# Side-chain swaps in a nanobody against a DUF1573 protein

The target was a DUF1573 domain-containing protein from an uncultured Alistipes species. Its site consisted mostly of loops, with a short stretch of strand, and mixed prolines and aliphatic side chains with arginines.

Target sequence, possibly one domain of the protein: MRRRGPLAICCAALLFAGSCGRQQTAVPEQPVAVRTVTVTDSLLLRGGSDTIRLGRLHEGERARVGLQLRNGTDRPMVMLQHELTCGCIALEYDRRPVKPSEALSMQIDFDTRGLYGWQLKLFRLLPAGAREPLRIYVEAEVE

Starting nanobody: EVQLVESGGGLVQAGGSLRLSCVASGINSEDSLMAWYRQPPGNERDWVATIFRSQTVSADSVKGRFTVSRDNAKNTLYLQMNSLEPEDTATYYCWDLYRYIWGQGTLVTVSS

A model of the two together, with the target as the first chain:
Amino acid sequence: MRRRGPLAICCAALLFAGSCGRQQTAVPEQPVAVRTVTVTDSLLLRGGSDTIRLGRLHEGERARVGLQLRNGTDRPMVMLQHELTCGCIALEYDRRPVKPSEALSMQIDFDTRGLYGWQLKLFRLLPAGAREPLRIYVEAEVE
Amino acid sequence: EVQLVESGGGLVQAGGSLRLSCVASGINSEDSLMAWYRQPPGNERDWVATIFRSQTVSADSVKGRFTVSRDNAKNTLYLQMNSLEPEDTATYYCWDLYRYIWGQGTLVTVSS
């Protein structure tokens, strides 16, 4: 019975652990660090859409990207409602009224846990007085 | 002519409650974007809460303590303020954000 195998392969484990730790850490992929959309009276009446492209992500990453909603109207803008269609998207923003020509800063968090392949996730924004929502798509390739 | 008149302010101990009123005339407040603002002594006016139709949003600093409502029959907005703290001391204003009109304000003083 030979009890001694070649157990001298411990050095390869260090390279594997270092590679896995760095690649699996949530490092934001930032092809679009901050996206700007101008909210006009036409957009409030007819709605609109915009697509935020995140590029390639590894499953388990949390991507964080900024959206600036510039108030292109002559009135204060207030975000009263948003609608998420996926638990994978979270939004963070100040509900304070935004003066004309100023912007509402919104943080979008995209959680890729359990997602694979091409992803297109929708959320809707409904400012006060809007007749149609602003539709925001978050696009990524999750591998 | 559009007018907004705030009332209900006064002196209250910390932990107490007050209800502010804003009576609107010359407009239907339900058709406008209405807000409560406050101005602490020696400071800038700061946003408290917004109401549009039946929907409301509030500043994080007052969330869970302050509630905005409207009585459409009386064309009156309310700000229910609970668990008041000394930092809530301010003149409170009702604002029509679409028309840039506000009232004269009502003073709230919260003592320790």
């Amino acid at each position: 019975m030979r009890r001694r195998g070649p157990l001298a392969i411990c050095c390869a484990a260090l390279l594997f652990a270092g590679s896995c730790g760095r690649q699996q850490t949530a490092v934001p992929e930032q092809p679009v660090a901050v996206r700007t959309v101008t909210v006009t009276d036409s957009l409030l009446l007819r709605g609109g859409s915009d697509t935020i492209r995140l590029g390639r992500l590894h499953e388990g990453e949390r991507a964080r990207v900024g959206l600036q909603l510039r108030n292109g109207t002559d009135r204060p803008m207030v975000m009263l409602q948003h609608e998420l269609t996926c638990g994978c998207i979270a939004l963070e923003y100040d509900r304070r009224p935004v003066k004309p020509s100023e912007a509402l800063s919104m943080q979008i968090d995209f959680d890729t846990r359990g997602l694979y392949g091409w992803q297109l996730k929708l959320f809707r924004l409904l400012p006060a007085g809007a007749r149609e929502p602003l539709r925001i798509y978050v696009e990524a390739e999750v591998e | 002519e559009v007018q907004l008149v705030e009332s209900g302010g006064g002196l209250v101990q910390a932990g107490g409650s007050l209800r502010l009123s804003c009576v609107a005339s010359g407009i239907n407040s339900e058709d406008s974007l209405m807000a409560w603002y406050r101005q602490p002594p020696g400071n800038e006016r700061d946003w408290v809460a917004t109401i549009f139709r039946s929907q409301t949003v509030s500043a994080d600093s007052v969330k869970g303590r302050f509630t905005v409502s409207r009585d459409n029959a009386k064309n009156t907005l309310y700000l229910q303020m609970n668990s008041l703290e000394p930092e809530d001391t301010a003149t409170y204003y009702c604002w029509d954000l679409y028309r840039y009109i506000w009232g004269q304000g009502t003073l709230v003083t919260v003592s320790s």

Nothing was measured at the bench; all structures and effects on binding were computed. Numbering is sequential along each chain and follows no antibody scheme.

At the start, the binder's framework Asp46 formed a salt bridge with target Arg96, and Trp47 lay against target Arg95, Arg96 and Pro97. CDR1 touched target Val78, CDR2 covered the area around target Leu80, and CDR3 met target Arg75, Pro76 and Pro97. Each mutant was compared with the parent sequence, meaning the best design up to that point.

## 1. Q55I + V57L

Predicted binding was stronger with Q55I + V57L. In CDR2, Gln55 had hydrogen-bonded to target Gln81, whereas Ile55 packed against both Gln81 and Leu80. Leu57 kept valine's contact with target Arg95 and also reached Leu80. Better burial of that exposed leucine plausibly outweighed the lost bond and some lost packing elsewhere. Both swaps were carried forward.

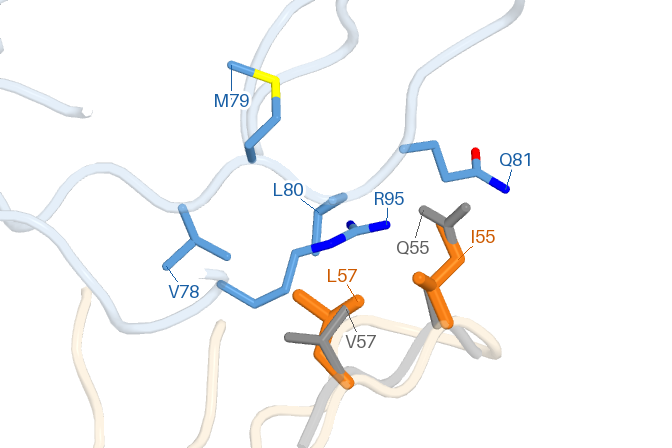
V57L and Q55I, with old side chains in gray, new ones in orange, and target Val78, Met79, Leu80, Gln81 and Arg95 in blue. Here and below, any dashes link polar atoms that lie close in one sampled model; only those that persist from model to model count as bonds in the text.

## 2. L57R + Y100N

The L57R + Y100N mutant came out far behind in the prediction. Arg57 hydrogen-bonded to the backbone of target Leu80, but gave up leucine's packing there and put a positive charge beside target Arg95. In CDR3, Tyr100 had bonded to the target's Asp74 backbone and rested on Arg75 and Pro76; Asn100 made no lasting contact. Repulsion and lost packing probably both contributed.

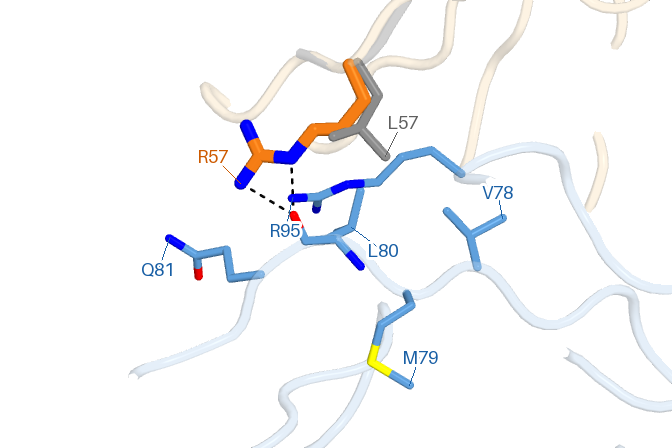
L57R beside target Leu80 and Arg95.

## 3. D31N + M34L

D31N + M34L was predicted to strengthen binding. Neither CDR1 position touched the target consistently, before or after. Elsewhere, binder Tyr98 gained packing on target Arg75 and a hydrogen bond to the Ala128 backbone, while binder Tyr37 left target Pro97. An indirect effect on loop shape was possible, but the contacts did not establish a cause. Both swaps joined the parent sequence.

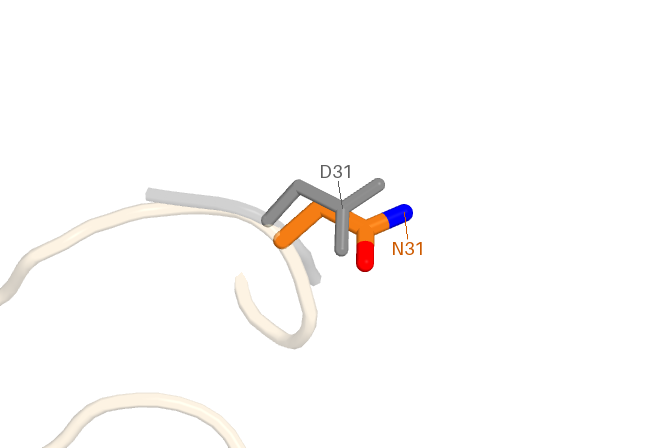
D31N, with no target residue near enough to draw.

## 4. L57F + Y100R

For L57F + Y100R, the predicted effect was negative. Phe57 touched target Leu80 and Arg95, as leucine had. Arg100 kept the bond to the target's Asp74 backbone but lay on Arg75 instead of Pro76. Binder Leu33, Ile55 and Tyr98 also lost some packing. Aromatic rings sit well against proline, so removing the tyrosine may have been part of the cost.

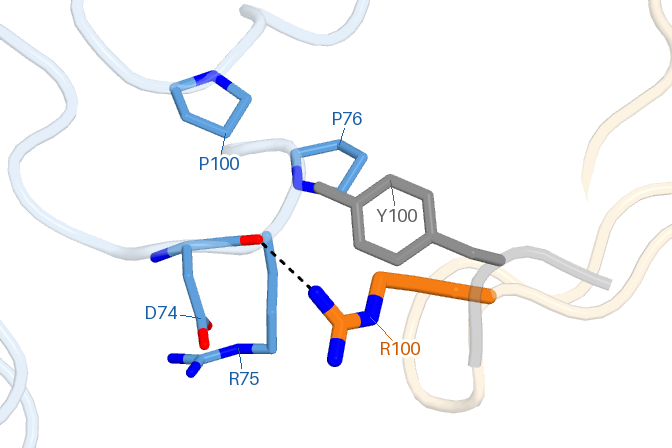
Y100R with target Asp74, Arg75, Pro76 and Pro100.

## 5. L33I + Y98F

L33I + Y98F was predicted to weaken binding. In CDR1, Leu33 had spanned target Val78 and Ala128; isoleucine, which branches nearer the backbone, kept only Ala128. Phe98 packed along target Arg75, Ala128 and Gly129, but lacked the hydroxyl for tyrosine's bond to the Ala128 backbone. Binder Leu57 also slipped off target Leu80, and any of these losses could have mattered.

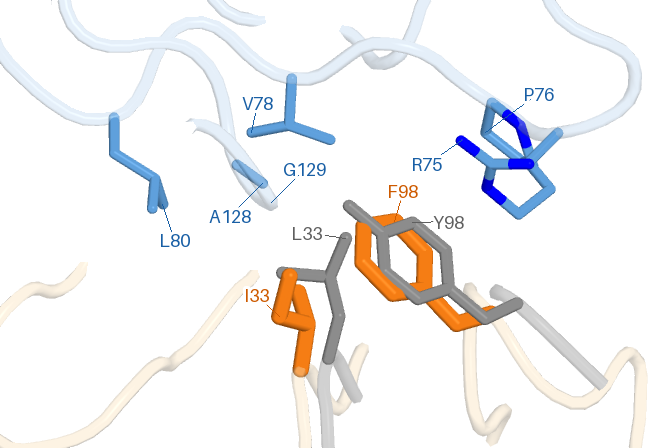
Y98F and L33I among target Arg75, Val78, Ala128 and Gly129.

## 6. L33F + Y98K

With L33F + Y98K, predicted binding was much weaker. Phe33 met target Leu80 in place of Val78 and Ala128. Lys98 lost tyrosine's packing and hydrogen bond, only grazing target Leu80 and Gly129. The nanobody shifted, and its Asp60 replaced Asp46 as the partner of target Arg96. Extra bulk at 33, or a cation introduced near target Arg75, may have displaced it.

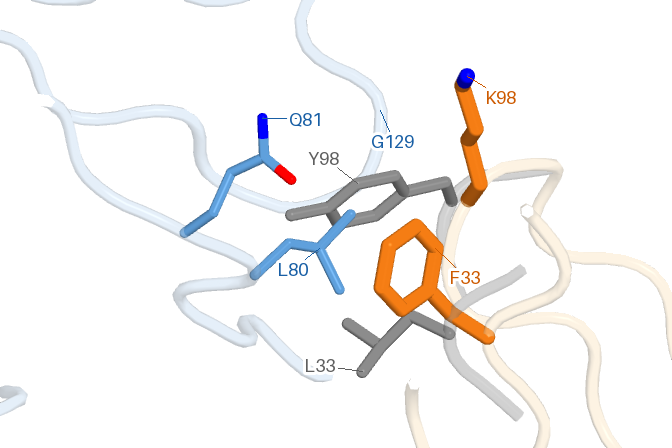
L33F and Y98K near target Leu80, Gln81 and Gly129, with the old binder overlaid on the new pose.

## 7. I55T + L57H

I55T + L57H came out behind the parent sequence in the prediction. Thr55 still touched target Leu80 but no longer Gln81. His57 stayed against target Arg95 and hydrogen-bonded to it and to the Leu80 backbone, giving up leucine's packing on Leu80. Polar groups must shed water to form such bonds, which may be why they did not repay the lost hydrophobic contact.

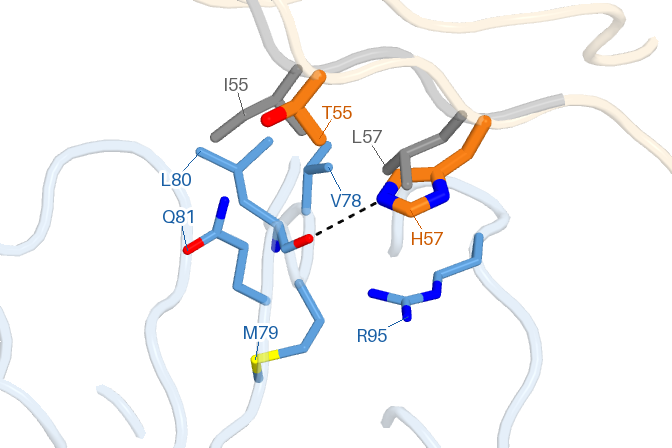
L57H and I55T facing target Leu80, Gln81 and Arg95.

## 8. L33Y + L97V

The predicted effect of L33Y + L97V was negative. Tyr33 kept target Val78, traded Ala128 for Leu80 and bonded to the Arg95 backbone. In CDR3, Leu97 had rested against target Pro76 and Pro97, whereas the shorter valine met Val78 and Ala128. The binder moved and its Asp46 parted from target Arg96, suggesting that the new side chains fitted the original orientation poorly.

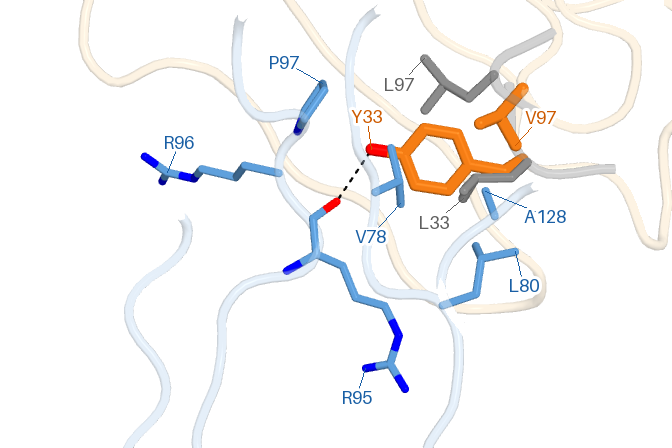
L33Y and L97V with target Val78, Leu80, Arg95 and Ala128, the old binder superposed on the new pose.

## 9. I55Y + L97F

I55Y + L97F was predicted to weaken binding greatly. Tyr55 hydrogen-bonded to target Gln81 but lost isoleucine's contact with Leu80. Phe97 kept target Pro76 and Pro97 and added Val78. However, neighbouring binder Tyr98 lost its hold on target Arg75 and Ala128, and binder Leu57 left Leu80. The larger rings seemed to make their contacts at their neighbours' expense.

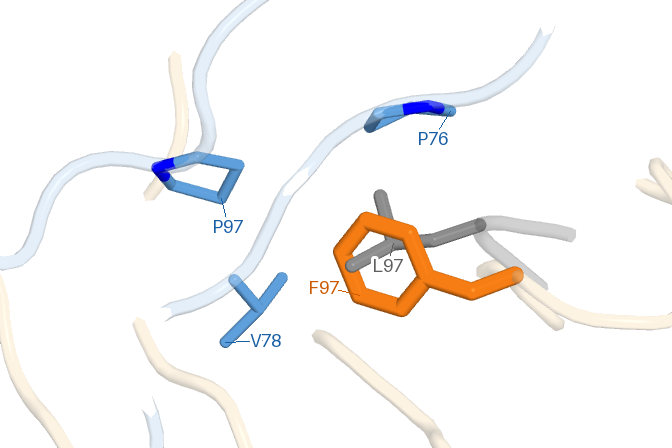
L97F against target Pro76, Val78 and Pro97.

## 10. F52Y + L57V

Predicted binding was weaker for F52Y + L57V. In CDR2, Tyr52 kept phenylalanine's contact with target Leu80 and added Ala128 and Gly129, while binder Tyr98 lost its bond to the Ala128 backbone. Back at valine, position 57 touched target Arg95 alone. This fitted the idea that leucine's reach to Leu80 was useful, although the accompanying swap prevented a clean test.

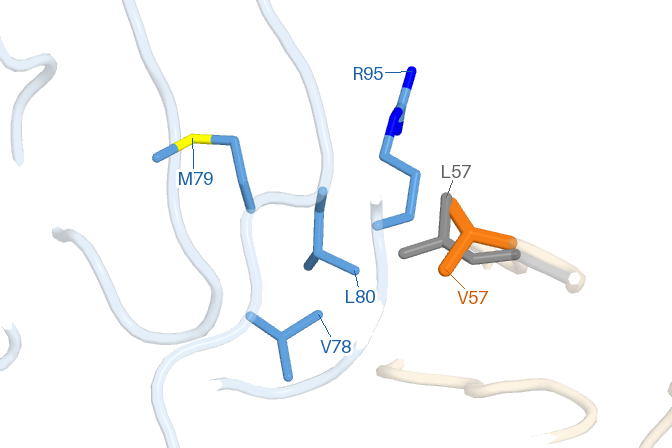
L57V with target Val78, Met79, Leu80 and Arg95.

## 11. L57M + Y100R

The L57M + Y100R mutant came out behind in the prediction. Met57 preserved leucine's contacts and added target Val78. Arg100 kept the backbone bond to target Asp74 and gained a salt bridge with it, but left Pro76. As in mutant 4, binder Leu33 also lost target Ala128. The shared losses suggested a cost of Y100R, though neither mutant isolated it.

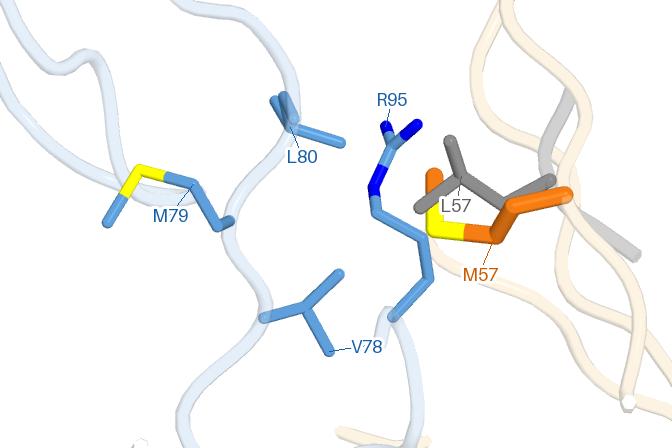
L57M alongside target Val78, Met79, Leu80 and Arg95.

## 12. N28T + Y98W

The N28T + Y98W mutant came out ahead in the prediction. Position 28 in CDR1 made no persistent contact in either form. Trp98 kept tyrosine's contact with target Arg75, spread over Ala128 and Gly129, and hydrogen-bonded to the backbone of Pro76 instead of Ala128. Binder Phe52 also gained target Ala128. The indole, a broad ring system with its own donor, offered the likelier explanation, but N28T could have contributed. Both swaps entered the parent sequence.

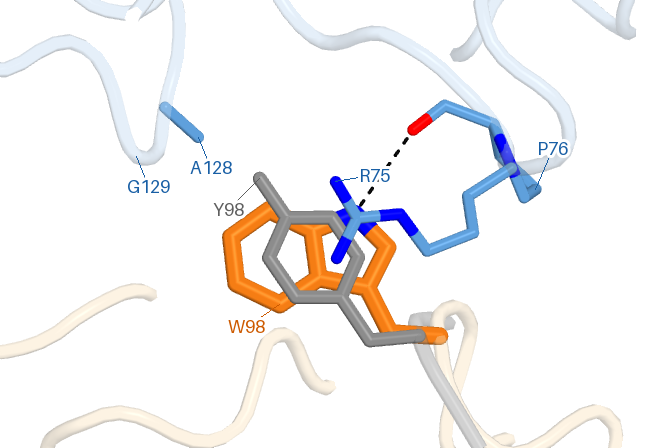
Y98W among target Arg75, Pro76, Ala128 and Gly129.

## 13. L57T + W98G

L57T + W98G had a large negative predicted effect. Thr57, short and branched like valine, kept target Arg95 but missed Leu80. Gly98, with no side chain, retained none of tryptophan's contacts. The mutant thus removed packing from separate parts of the site, which probably explained the size of the drop.

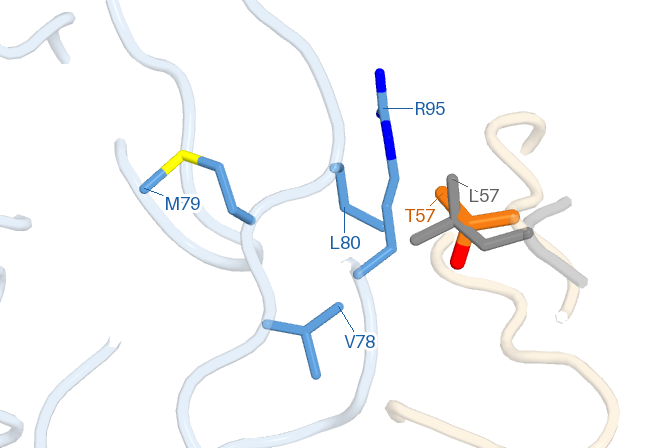
L57T near target Leu80 and Arg95.

## 14. L97I + Y100H

L97I + Y100H gave weaker predicted binding. Ile97 held target Pro76 but lost leucine's contact with target Pro97. His100 also stayed on Pro76, without tyrosine's bond to the target's Asp74 backbone. Both swaps were fairly conservative, so this patch appeared sensitive to the exact reach of a side chain.

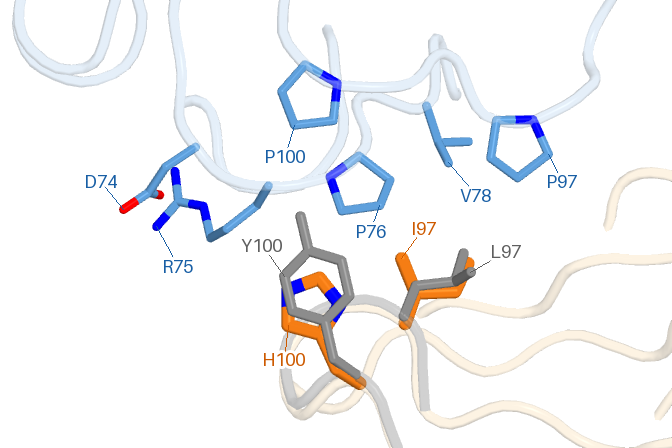
Y100H and L97I with target Asp74, Pro76 and Pro97.

## 15. L57E + W98M

In the prediction, L57E + W98M came out far behind. Glu57 bonded to the target's Arg95 backbone, but left Leu80 and sat near the like charge of target Asp94. Met98 merely brushed target Leu80, replacing none of tryptophan's contacts. The binder shifted and its Asp46 lost the salt bridge to target Arg96. Repulsion and loss of the indole were both plausible causes.

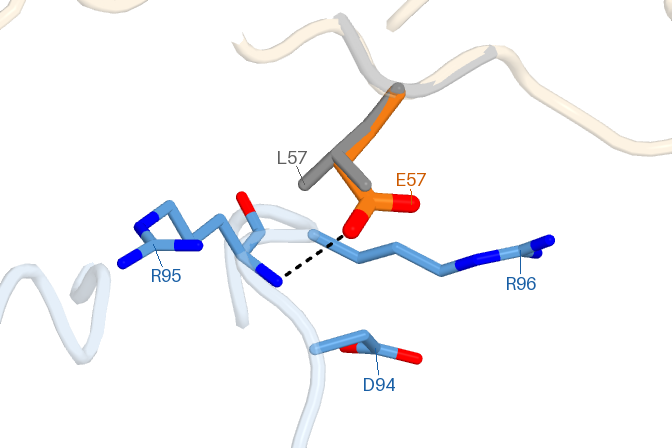
L57E near target Asp94, Arg95 and Arg96, with the old binder laid over the new pose.

## 16. L57F + L97Y

Predicted binding was far weaker with L57F + L97Y. Phe57 retained leucine's partners, while Tyr97 kept target Pro76 but exchanged Pro97 for Val78 and Ala128. The pose changed, separating binder Asp46 from target Arg96 and binder Trp47 from target Arg95. L57F had appeared without such a shift in mutant 4, making the bulky, polar tyrosine the likelier cause, although the backgrounds differed.

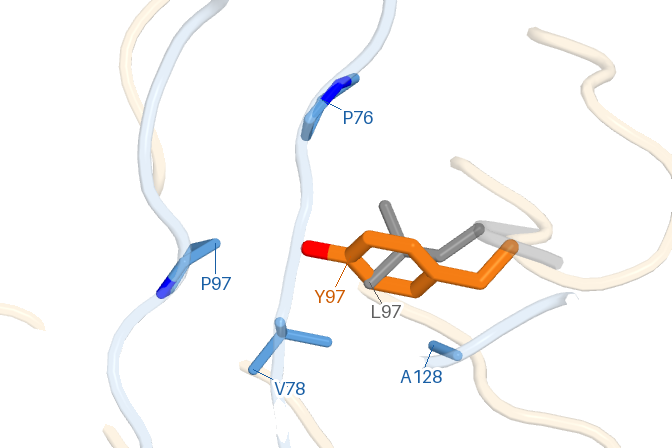
L97Y with target Pro76, Val78, Pro97 and Ala128, the old binder aligned to the new pose.

## 17. L33A + L57P

L33A + L57P was predicted to weaken binding sharply. Ala33 lost target Val78 and Ala128 and only skimmed Leu80. Pro57 kept target Arg95 but not Leu80. Shortening both leucines probably left hydrophobic target surface uncovered, and proline may also have strained the CDR2 backbone.

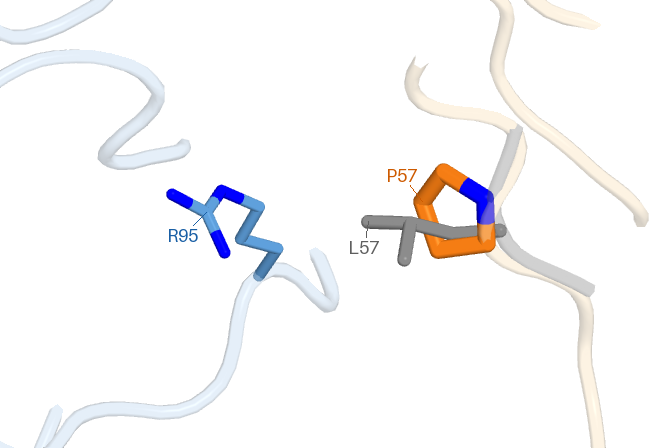
L57P beside target Arg95, with the old binder overlaid on the new pose.

## What the predictions favored

The best design was mutant 12, which carried N28T + D31N + M34L + Q55I + V57L + Y98W relative to the start. It came out far ahead of the starting nanobody in the prediction, and its interface was modelled with confidence.

Final nanobody: EVQLVESGGGLVQAGGSLRLSCVASGITSENSLLAWYRQPPGNERDWVATIFRSITLSADSVKGRFTVSRDNAKNTLYLQMNSLEPEDTATYYCWDLWRYIWGQGTLVTVSS

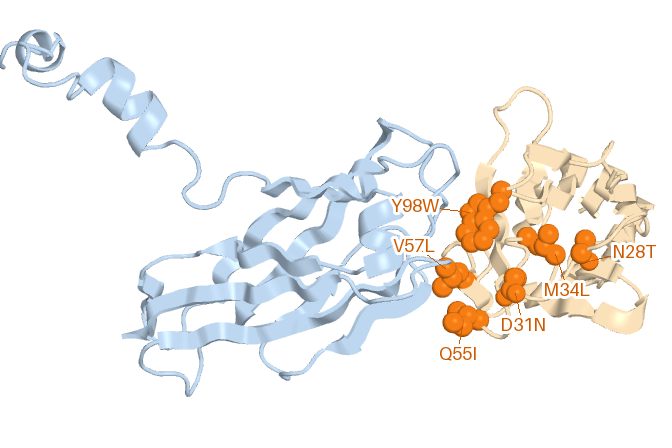
The final complex, with the target in pale blue, the binder in pale orange, and side chains that differ from the start as orange spheres.

The predictions favored medium-sized aliphatic residues on the target's hydrophobic patches: binder Leu33 on Val78 and Ala128, Ile55 and Leu57 around Leu80, and Leu97 against Pro76 and Pro97. Binder Thr50 and Phe52 completed that cover. At binder positions 98 and 100, they favored aromatics able to donate a hydrogen bond to the target backbone, Trp98 to Pro76 and Tyr100 to Asp74. Framework Asp46 and Trp47, never swapped, held the target loop around Arg96.

The predictions disfavored mutants with charged, polar or shorter residues at binder position 57, rings at 33 or 97, or no aromatic at 98 or 100. Because swaps came in pairs, these preferences remained inferences. Extra hydrogen bonds or salt bridges generally failed to improve predicted binding when they came with lost packing on target Leu80 or Pro76, or with a shift that pulled binder Asp46 away from target Arg96.